Editing a minibinder against a TetR family regulator

The target is a TetR family transcriptional regulator from Sandaracinus amylolyticus.

Target sequence: MRSSRTDEVVDVAIALVEAEGEEGLGWNRVARALGVKPPSLYNHVESGADLRRRVAIRGWERWEDDARRAIARSRGPRAQLRALATSYRTFAHEHGALFAVLGSTRIAPDDPDFRPVAGRLLALFEAPLAELGVPAAKRVHAIRTVRSIVHGFVHLEAAGQLAMDASIDASFRYAIELLLDGLTSE

Starting binder sequence: SNLTPEERKAVKKELRKIKALLIPFLREFDKYIKAKAKAYGEEAAKADSELYDKLADLLEAIDNAIGQ

The predicted pose of the binder on its target:
């Protein structure tokens, strides 16, 4: 169960990551920003690894919020899957350092803080896939396919590795439409 | 790393013991530093404060190593 002081530590850590990059996630750096001595943080967070884990979980929740707003403005399952993919890319652009922490932080599948978040994130994809007519037996594969393509695209884009003289936005749209066409074809 | 998973687990176990000793030590050392500064002035405690900072860096490094 998170305390309000634990949430404050995590919020400060996120702000430091946003301002300074991944080095802002330093234990002593976070303590300094809070005006406390480093051992005081152990009253609220167990370790540097625990702090990173909590930051990553909070980052996924922030993307969940963006994704829900994007879905709410979208009509139909195809548009909702586009909105999910686009919101992930937008999040990576606006929160590059936090996005890097999300991508590099492994969280145990049965982590009691993350499991409900992961469940809600998966449900965001499950609903439009079901409405699109993807059979139940294939939905896990469809979710993995969407996640892999979008994450791979965004990763290469963030690394500056889509340098050919063509619109990157057009290539992203092309990838998403190709994926959606494949999900609905026989 | 050349360490096996079992060896890595054993090393982390020993590092956790060191971490568990450093946390209360730094809490007491901070109290000592504050009392010394109050009794004899900030300059008298300056070297102690610098040592504290080095030990806090050591604690952070140990904590990071455990998380790897």
């Amino acid at each position: 169960m998170r305390s309000s002081r634990t949430d404050e530590v995590v919020d400060v850590a996120i702000a430091l990551v946003e301002a300074e990059g991944e080095e802002g996630l330093g234990w002593n750096r976070v303590a300094r920003a809070l005006g406390v001595k480093p051992p005081s943080l152990y009253n609220h967070v167990e370790s540097g690894a625990d702090l990173r884990r909590r930051v990553a979980i909070r980052g996924w929740e922030r993307w969940e919020d963006d994704a829900r707003r994007a879905i709410a403005r979208s009509r139909g399952p195809r548009a909702q899957l586009r909105a999910l993919a686009t919101s992930y890319r937008t999040f990576a652009h606006e929160h590059g350092a936090l996005f890097a922490v999300l991508g590099s932080t492994r969280i145990a599948p049965d982590d009691p803080d993350f499991r409900p978040v992961a469940g809600r994130l998966l449900a965001l994809f499950e609903a439009p896939l079901a409405e699109l007519g993807v059979p139940a037996a294939k939905r896990v594969h469809a979710i993995r396919t969407v996640r892999s393509i979008v994450h791979g695209f965004v990763h290469l884009e963030a690394a500056g590795q889509l340098a050919m003289d063509a619109s990157i936005d057009a290539s992203f749209r092309y990838a998403i439409e190709l994926l959606l066409d494949g999900l609905t074809s026989e | 790393s050349n360490l096996t998973p079992e060896e890595r687990k054993a090393v982390k176990k020993e590092l956790r013991k060191i971490k568990a000793l450093l946390i209360p030590f730094l809490r007491e050392f901070d109290k000592y530093i504050k009392a010394k500064a109050k009794a004899y002035g900030e300059e008298a405690a300056k070297a102690d404060s610098e040592l504290y900072d080095k030990l806090a860096d050591l604690l952070e490094a140990i904590d990071n190593a455990i998380g790897q």

The structures and binding outcomes that follow are all computed predictions, not measurements.

Q: Is Y52E, in the binder's second helix, likely to strengthen binding?

A: No, it probably weakens it greatly. Binder Tyr52 rests against target Lys37, and with glutamate there the binder has no reliable predicted placement. An acid might seem a natural partner for lysine, but the result suggests that the ring's broad surface matters more. The starting design remains the incumbent, the best so far and the basis for the next edit.

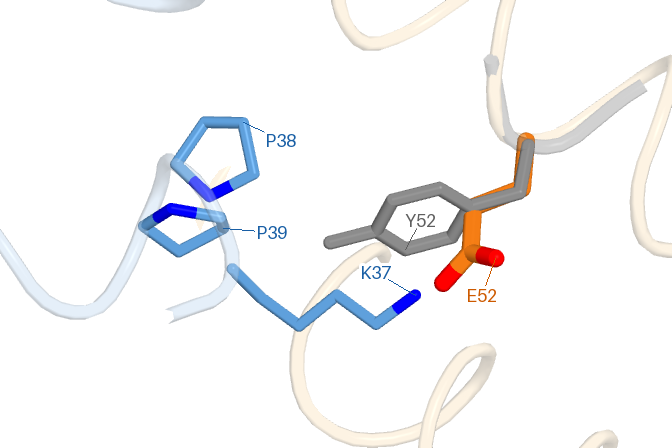
Y52E overlaid on the incumbent's pose, with the old side chain gray, the new one orange, and target Lys37, Pro38 and Pro39 blue. The close-ups each come from a single predicted structure, whose polar contacts are dashed; some don't hold up in repeat predictions, and the text doesn't count them.

Q: True or false: L59R, in the second helix, is predicted to strengthen binding.

A: False; predicted binding gets much weaker. Binder Leu59 only grazes target Tyr42, yet the arginine variant yields no convincing complex. A long, charged side chain may be hard to accommodate beside this aromatic part of the target. Leu59 stays.

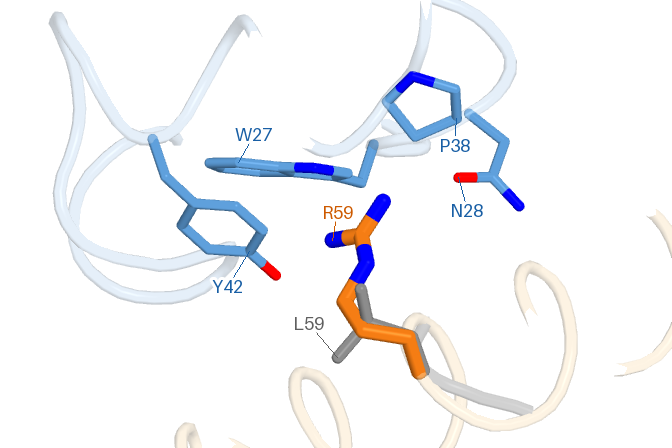
L59R overlaid on the incumbent's pose, with target Trp27, Asn28, Pro38 and Tyr42.

Q: True or false: with E60D, in the second helix, the binder is no longer expected to bind as well as the incumbent.

A: True, it is expected to bind far less well. Binder Glu60 lies against target Trp27 and Asn28, hydrogen bonding to the backbone of both and to the Asn28 side chain. Aspartate keeps the charge but is one carbon shorter, and the binder's placement becomes uncertain, so reach probably matters. The edit is dropped.

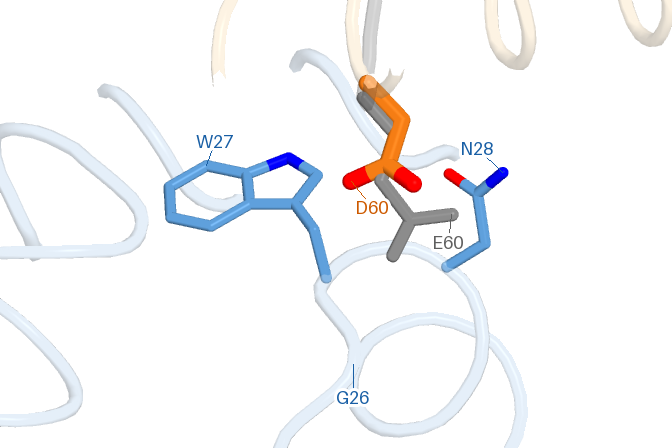
E60D with target Gly26, Trp27 and Asn28.

Q: Weaker or stronger in prediction: the binder with D63T, in the second helix?

A: Weaker, by a wide predicted margin. Binder Asp63 hydrogen bonds to target Tyr42 and the Gly48 backbone, and touches Ser47. No dependable arrangement emerges with threonine, whose branched, neutral side chain probably cannot bridge those partners as a carboxylate does. The incumbent stands.

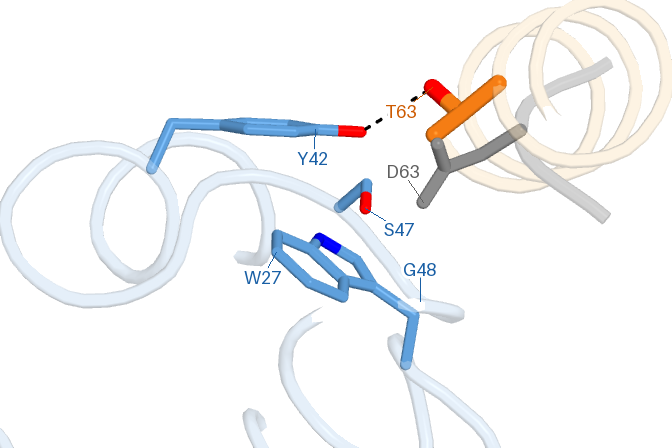
D63T with target Trp27, Tyr42, Ser47 and Gly48.

Q: Is the E60K variant expected to keep, gain or lose binding?

A: It is likely to lose a great deal. Lysine reverses the charge at binder position 60, and the complex is no longer modelled with confidence. Backbone NH groups donate hydrogen bonds, so a plausible reading is that target Trp27 and Asn28 call for an acceptor, which lysine's side chain cannot supply. Glu60 is kept.

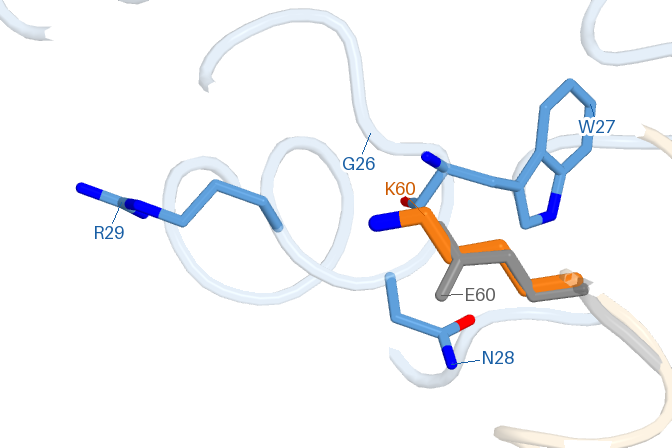
E60K overlaid on the incumbent's pose, with target Gly26, Trp27, Asn28 and Arg29.

Q: Going by the predictions, should E60P be taken into affinity maturation?

A: No; it seems to undermine modelled binding severely. Binder Pro60 still touches target Trp27 and Asn28 but makes none of glutamate's hydrogen bonds. Elsewhere, binder Leu59 gains contact with target Pro38 and Pro39, while binder Lys19 loses its bond to the target Glu46 backbone and binder Asp63 parts from target Ser47. The added packing apparently cannot make up for these losses, and proline may also distort the helix. The edit is set aside.

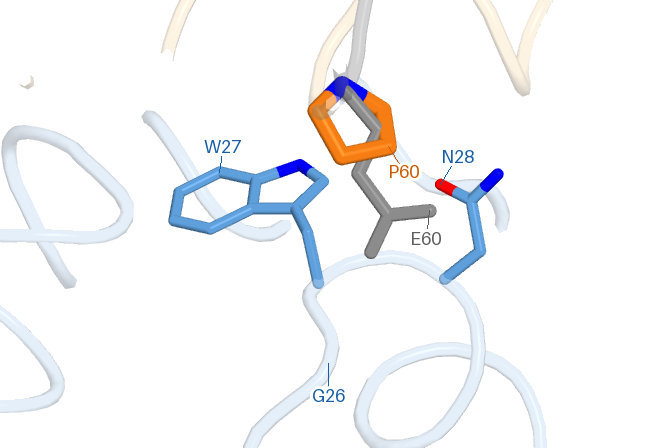
E60P with target Gly26, Trp27 and Asn28.

Q: Is L26Y, in the binder's first helix, likely to strengthen binding?

A: No, it probably weakens it sharply. Binder Leu26 sits against target Pro39, a nonpolar pairing, and the tyrosine variant finds no clear docking position. Aromatic rings often stack well on proline, but this spot may lack room for a larger side chain with a polar tip. Leu26 stays.

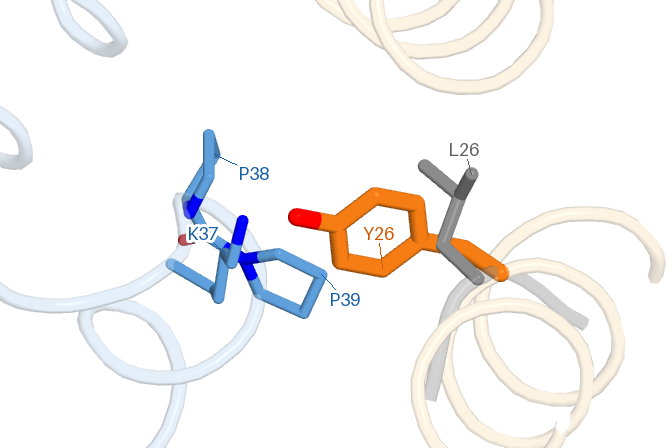
L26Y overlaid on the incumbent's pose, with target Lys37, Pro38 and Pro39.

Q: True or false: D30N, in the first helix, is predicted to strengthen binding.

A: False; computed binding gets far weaker. Binder Asp30 lies against target Lys37. Asparagine is nearly the same size but neutral, and it leaves the binding geometry unresolved. This points to a useful attraction between the acid and the lysine, although no salt bridge is seen in the incumbent, which carries on unchanged.

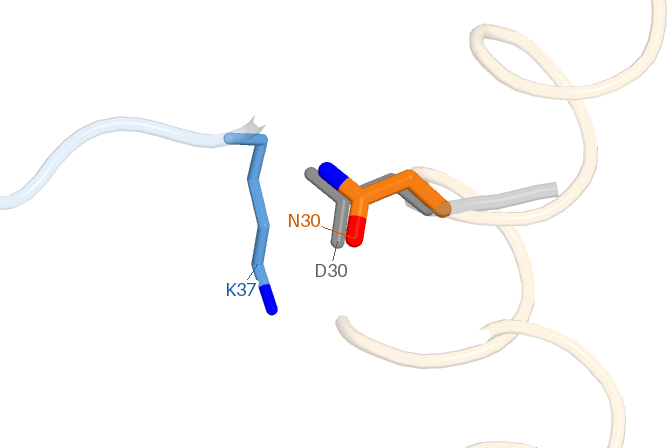
D30N overlaid on the incumbent's pose, with target Lys37.

Q: True or false: with D63F, the binder is no longer expected to bind as well as the incumbent.

A: True, its predicted binding is much poorer. Phenylalanine's side chain cannot make the hydrogen bonds that binder Asp63 forms with target Tyr42 and Gly48, and no trustworthy complex results. Even with target aromatic rings nearby, this position appears to need polar bonding more than hydrophobic bulk. The edit is discarded.

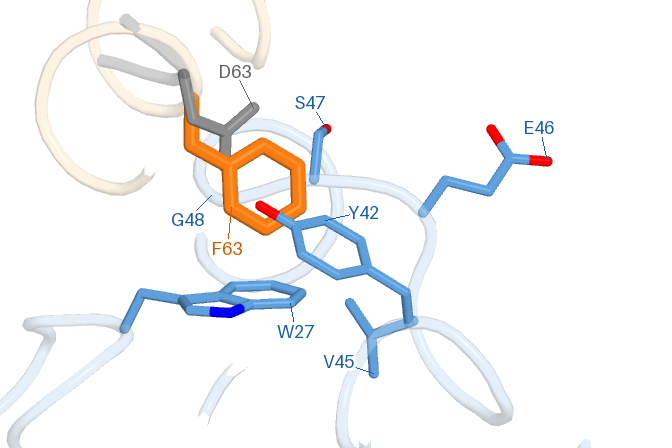
D63F overlaid on the incumbent's pose, with target Trp27, Tyr42, Val45, Glu46, Ser47 and Gly48.

Q: Weaker or stronger in prediction: the binder with E60A?

A: Much weaker, as computed. Alanine removes the carboxylate that bonds to target Trp27 and Asn28, and the binder cannot be placed reliably. Because alanine suits helices and is unlikely to clash, this round suggests that losing glutamate's interactions is damaging in itself, in line with the aspartate, lysine and proline results. Glu60 remains.

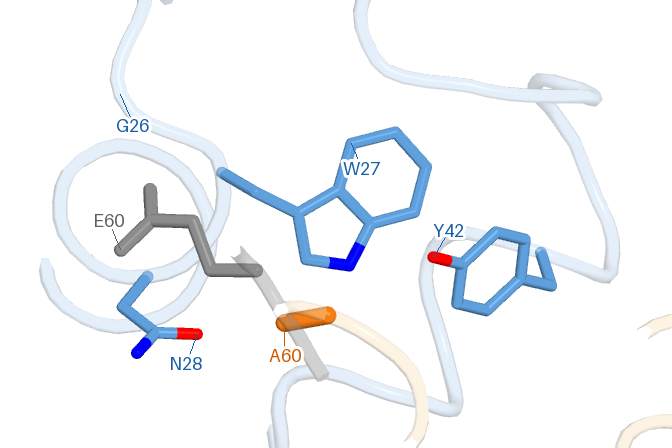
E60A with target Gly26, Trp27, Asn28 and Tyr42.

Q: Is the Y52H variant expected to keep, gain or lose binding?

A: It is likely to lose binding heavily. Histidine keeps a ring where binder Tyr52 meets target Lys37, but the prediction settles on no firm complex. Like glutamate, histidine is smaller and more polar than tyrosine, so both may cover the lysine's hydrocarbon stem poorly. Tyr52 is retained.

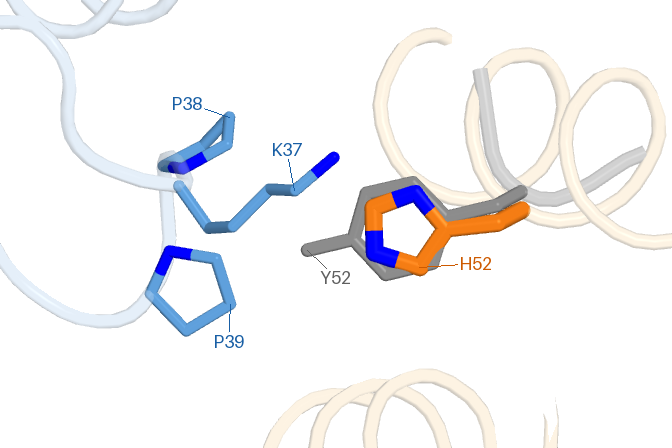
Y52H overlaid on the incumbent's pose, with target Lys37, Pro38 and Pro39.

Q: Going by the predictions, should A56M, in the second helix, be taken into affinity maturation?

A: No; it seems to undermine predicted binding badly. Binder Ala56 hydrogen bonds to target Asn28 through its own backbone. Methionine has the same backbone atoms, yet gives no credible docking. Its longer side chain may keep the helix from approaching the target closely enough. Ala56 stays.

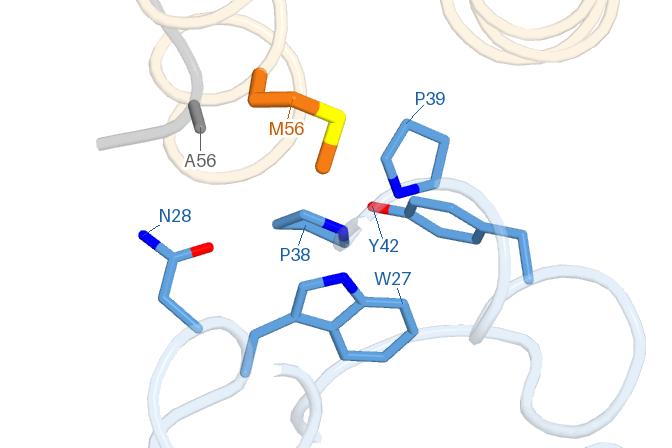
A56M with target Trp27, Asn28, Pro38, Pro39 and Tyr42.

Q: Is D48E, in the binder's second helix, likely to strengthen binding?

A: No, it is probably neutral. Neither aspartate nor glutamate at binder position 48 makes a lasting contact with the target, so lengthening the side chain while keeping its charge presumably changes little. The edit is not carried forward.

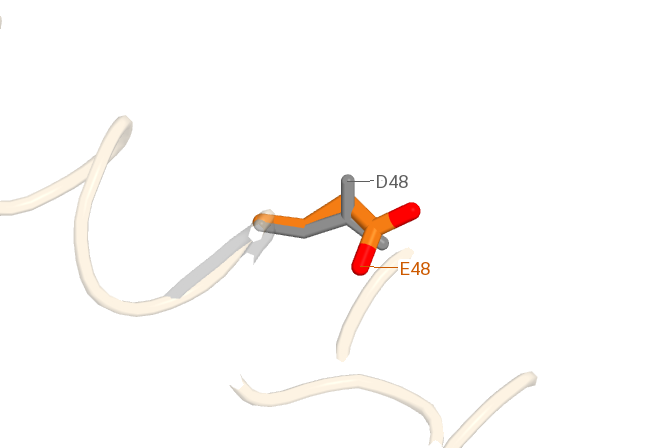
D48E, with no target residue near enough to be drawn.

Q: True or false: D63E is predicted to strengthen binding.

A: True, predicted binding improves. Binder Glu63 keeps the hydrogen bonds to target Tyr42 and the Gly48 backbone, still touches Ser47, and now also packs against Tyr42. The extra carbon seems to add contact while preserving the carboxylate that threonine and phenylalanine lack.

Other contacts shift too. Binder Glu60 gains contact with target Gly26 but gives up its packing against Trp27 and its bond to the Asn28 side chain, and binder Lys19 loses its bond to the target Glu46 backbone. Those interactions thus appear dispensable here. The D63E variant becomes the incumbent.

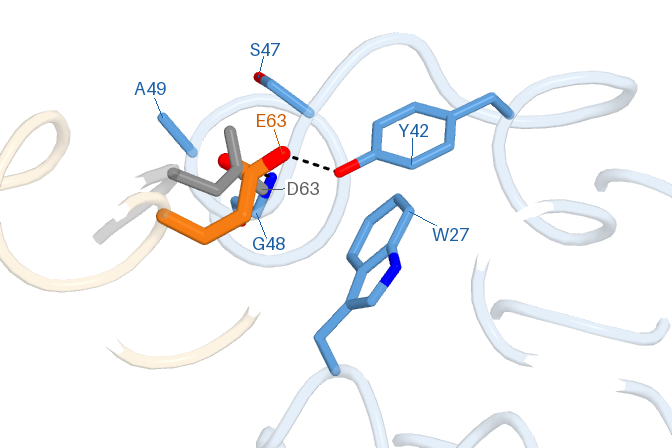
D63E with target Trp27, Tyr42, Ser47, Gly48 and Ala49.

Q: True or false: with L59V, the binder is no longer expected to bind as well as the incumbent.

A: True, it is expected to bind far less well. In the incumbent, binder Leu59 nestles against target Tyr42, whereas valine leaves the binder's position in doubt. Valine is shorter and less favorable in helices. Together with the arginine result, this suggests a need for a nonpolar side chain with leucine's reach. Leu59 is kept.

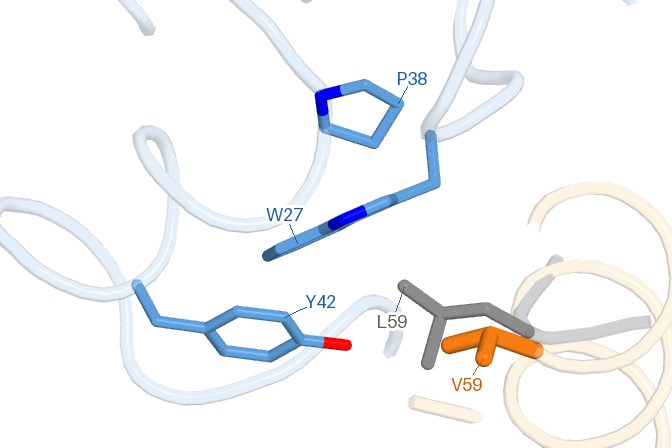
L59V overlaid on the incumbent's pose, with target Trp27, Pro38 and Tyr42.

Q: Weaker or stronger in prediction: the binder with D30F?

A: Far weaker, as modelled. Phenylalanine replaces the binder's small acid beside target Lys37 with a bulky ring, and no well-defined complex is found. Asparagine and phenylalanine differ greatly in shape but both remove the negative charge, making that loss a plausible common cause. Asp30 stays.

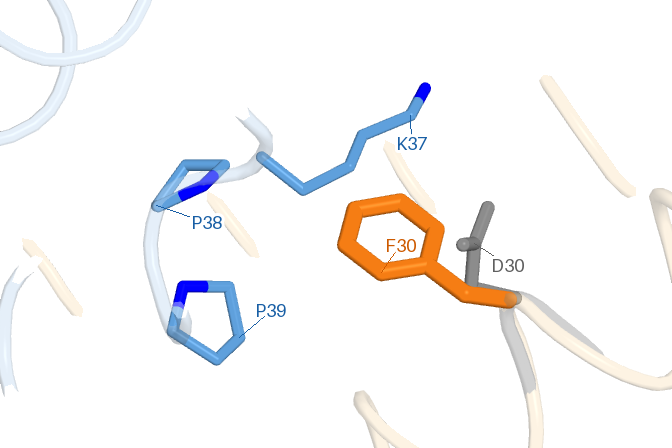
D30F overlaid on the incumbent's pose, with target Lys37, Pro38 and Pro39.

Q: Is the variant with K19R, in the first helix, expected to keep, gain or lose binding?

A: It is likely to gain binding. Binder Lys19 leans on target Tyr42 and Arg19 does the same, so the contacts alone do not explain the gain. Arginine keeps the positive charge, and its flat guanidinium group may suit the aromatic ring better. K19R joins D63E in the incumbent.

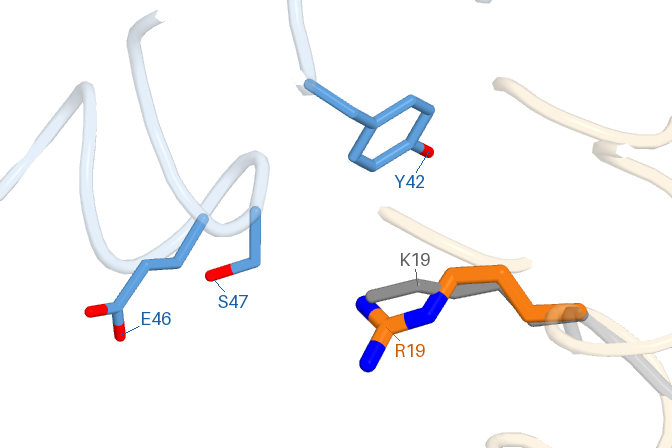
K19R with target Tyr42, Glu46 and Ser47.

The best design overall carries K19R and D63E. It is predicted to bind far better than the starting design, and its interface is modelled with confidence.

Final binder sequence: SNLTPEERKAVKKELRKIRALLIPFLREFDKYIKAKAKAYGEEAAKADSELYDKLADLLEAIENAIGQ

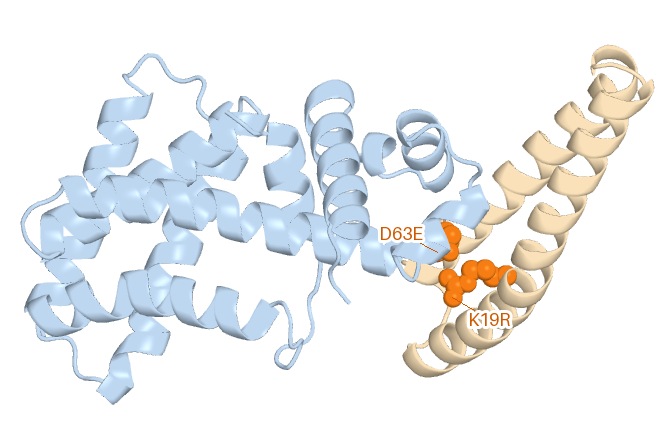
The whole final complex, with the target pale blue, the binder pale orange, and the changed side chains, Arg19 and Glu63, as orange spheres.

The predictions favor a binder whose second helix offers two glutamates to the target's backbone. Glu60 bonds to target Trp27 and Asn28, while Glu63 bonds to target Gly48 and also to the Tyr42 side chain. At both positions glutamate does better than the shorter aspartate. Around target Tyr42, the favored binder residues are Arg19 and the nonpolar Leu59, which also meets target Trp27 in the final design. Target Pro39 is suited by binder Leu26, and target Lys37 by both the ring of Tyr52 and the acid of Asp30. Binder position 56, whose backbone bonds to target Asn28, appears best kept small. Binder Ile23, Arg27 and Asp57 contact target Tyr42, Pro39 and Asn28 respectively, but no round tests them.

The predictions argue against removing the acids at binder positions 30, 60 and 63, adding bulk at 26 or 56, putting a smaller polar residue at 52, and shortening or charging Leu59. What they favor is a slightly longer side chain of the same charge at positions 19 and 63, both beside target Tyr42, with the other interface residues left as they are.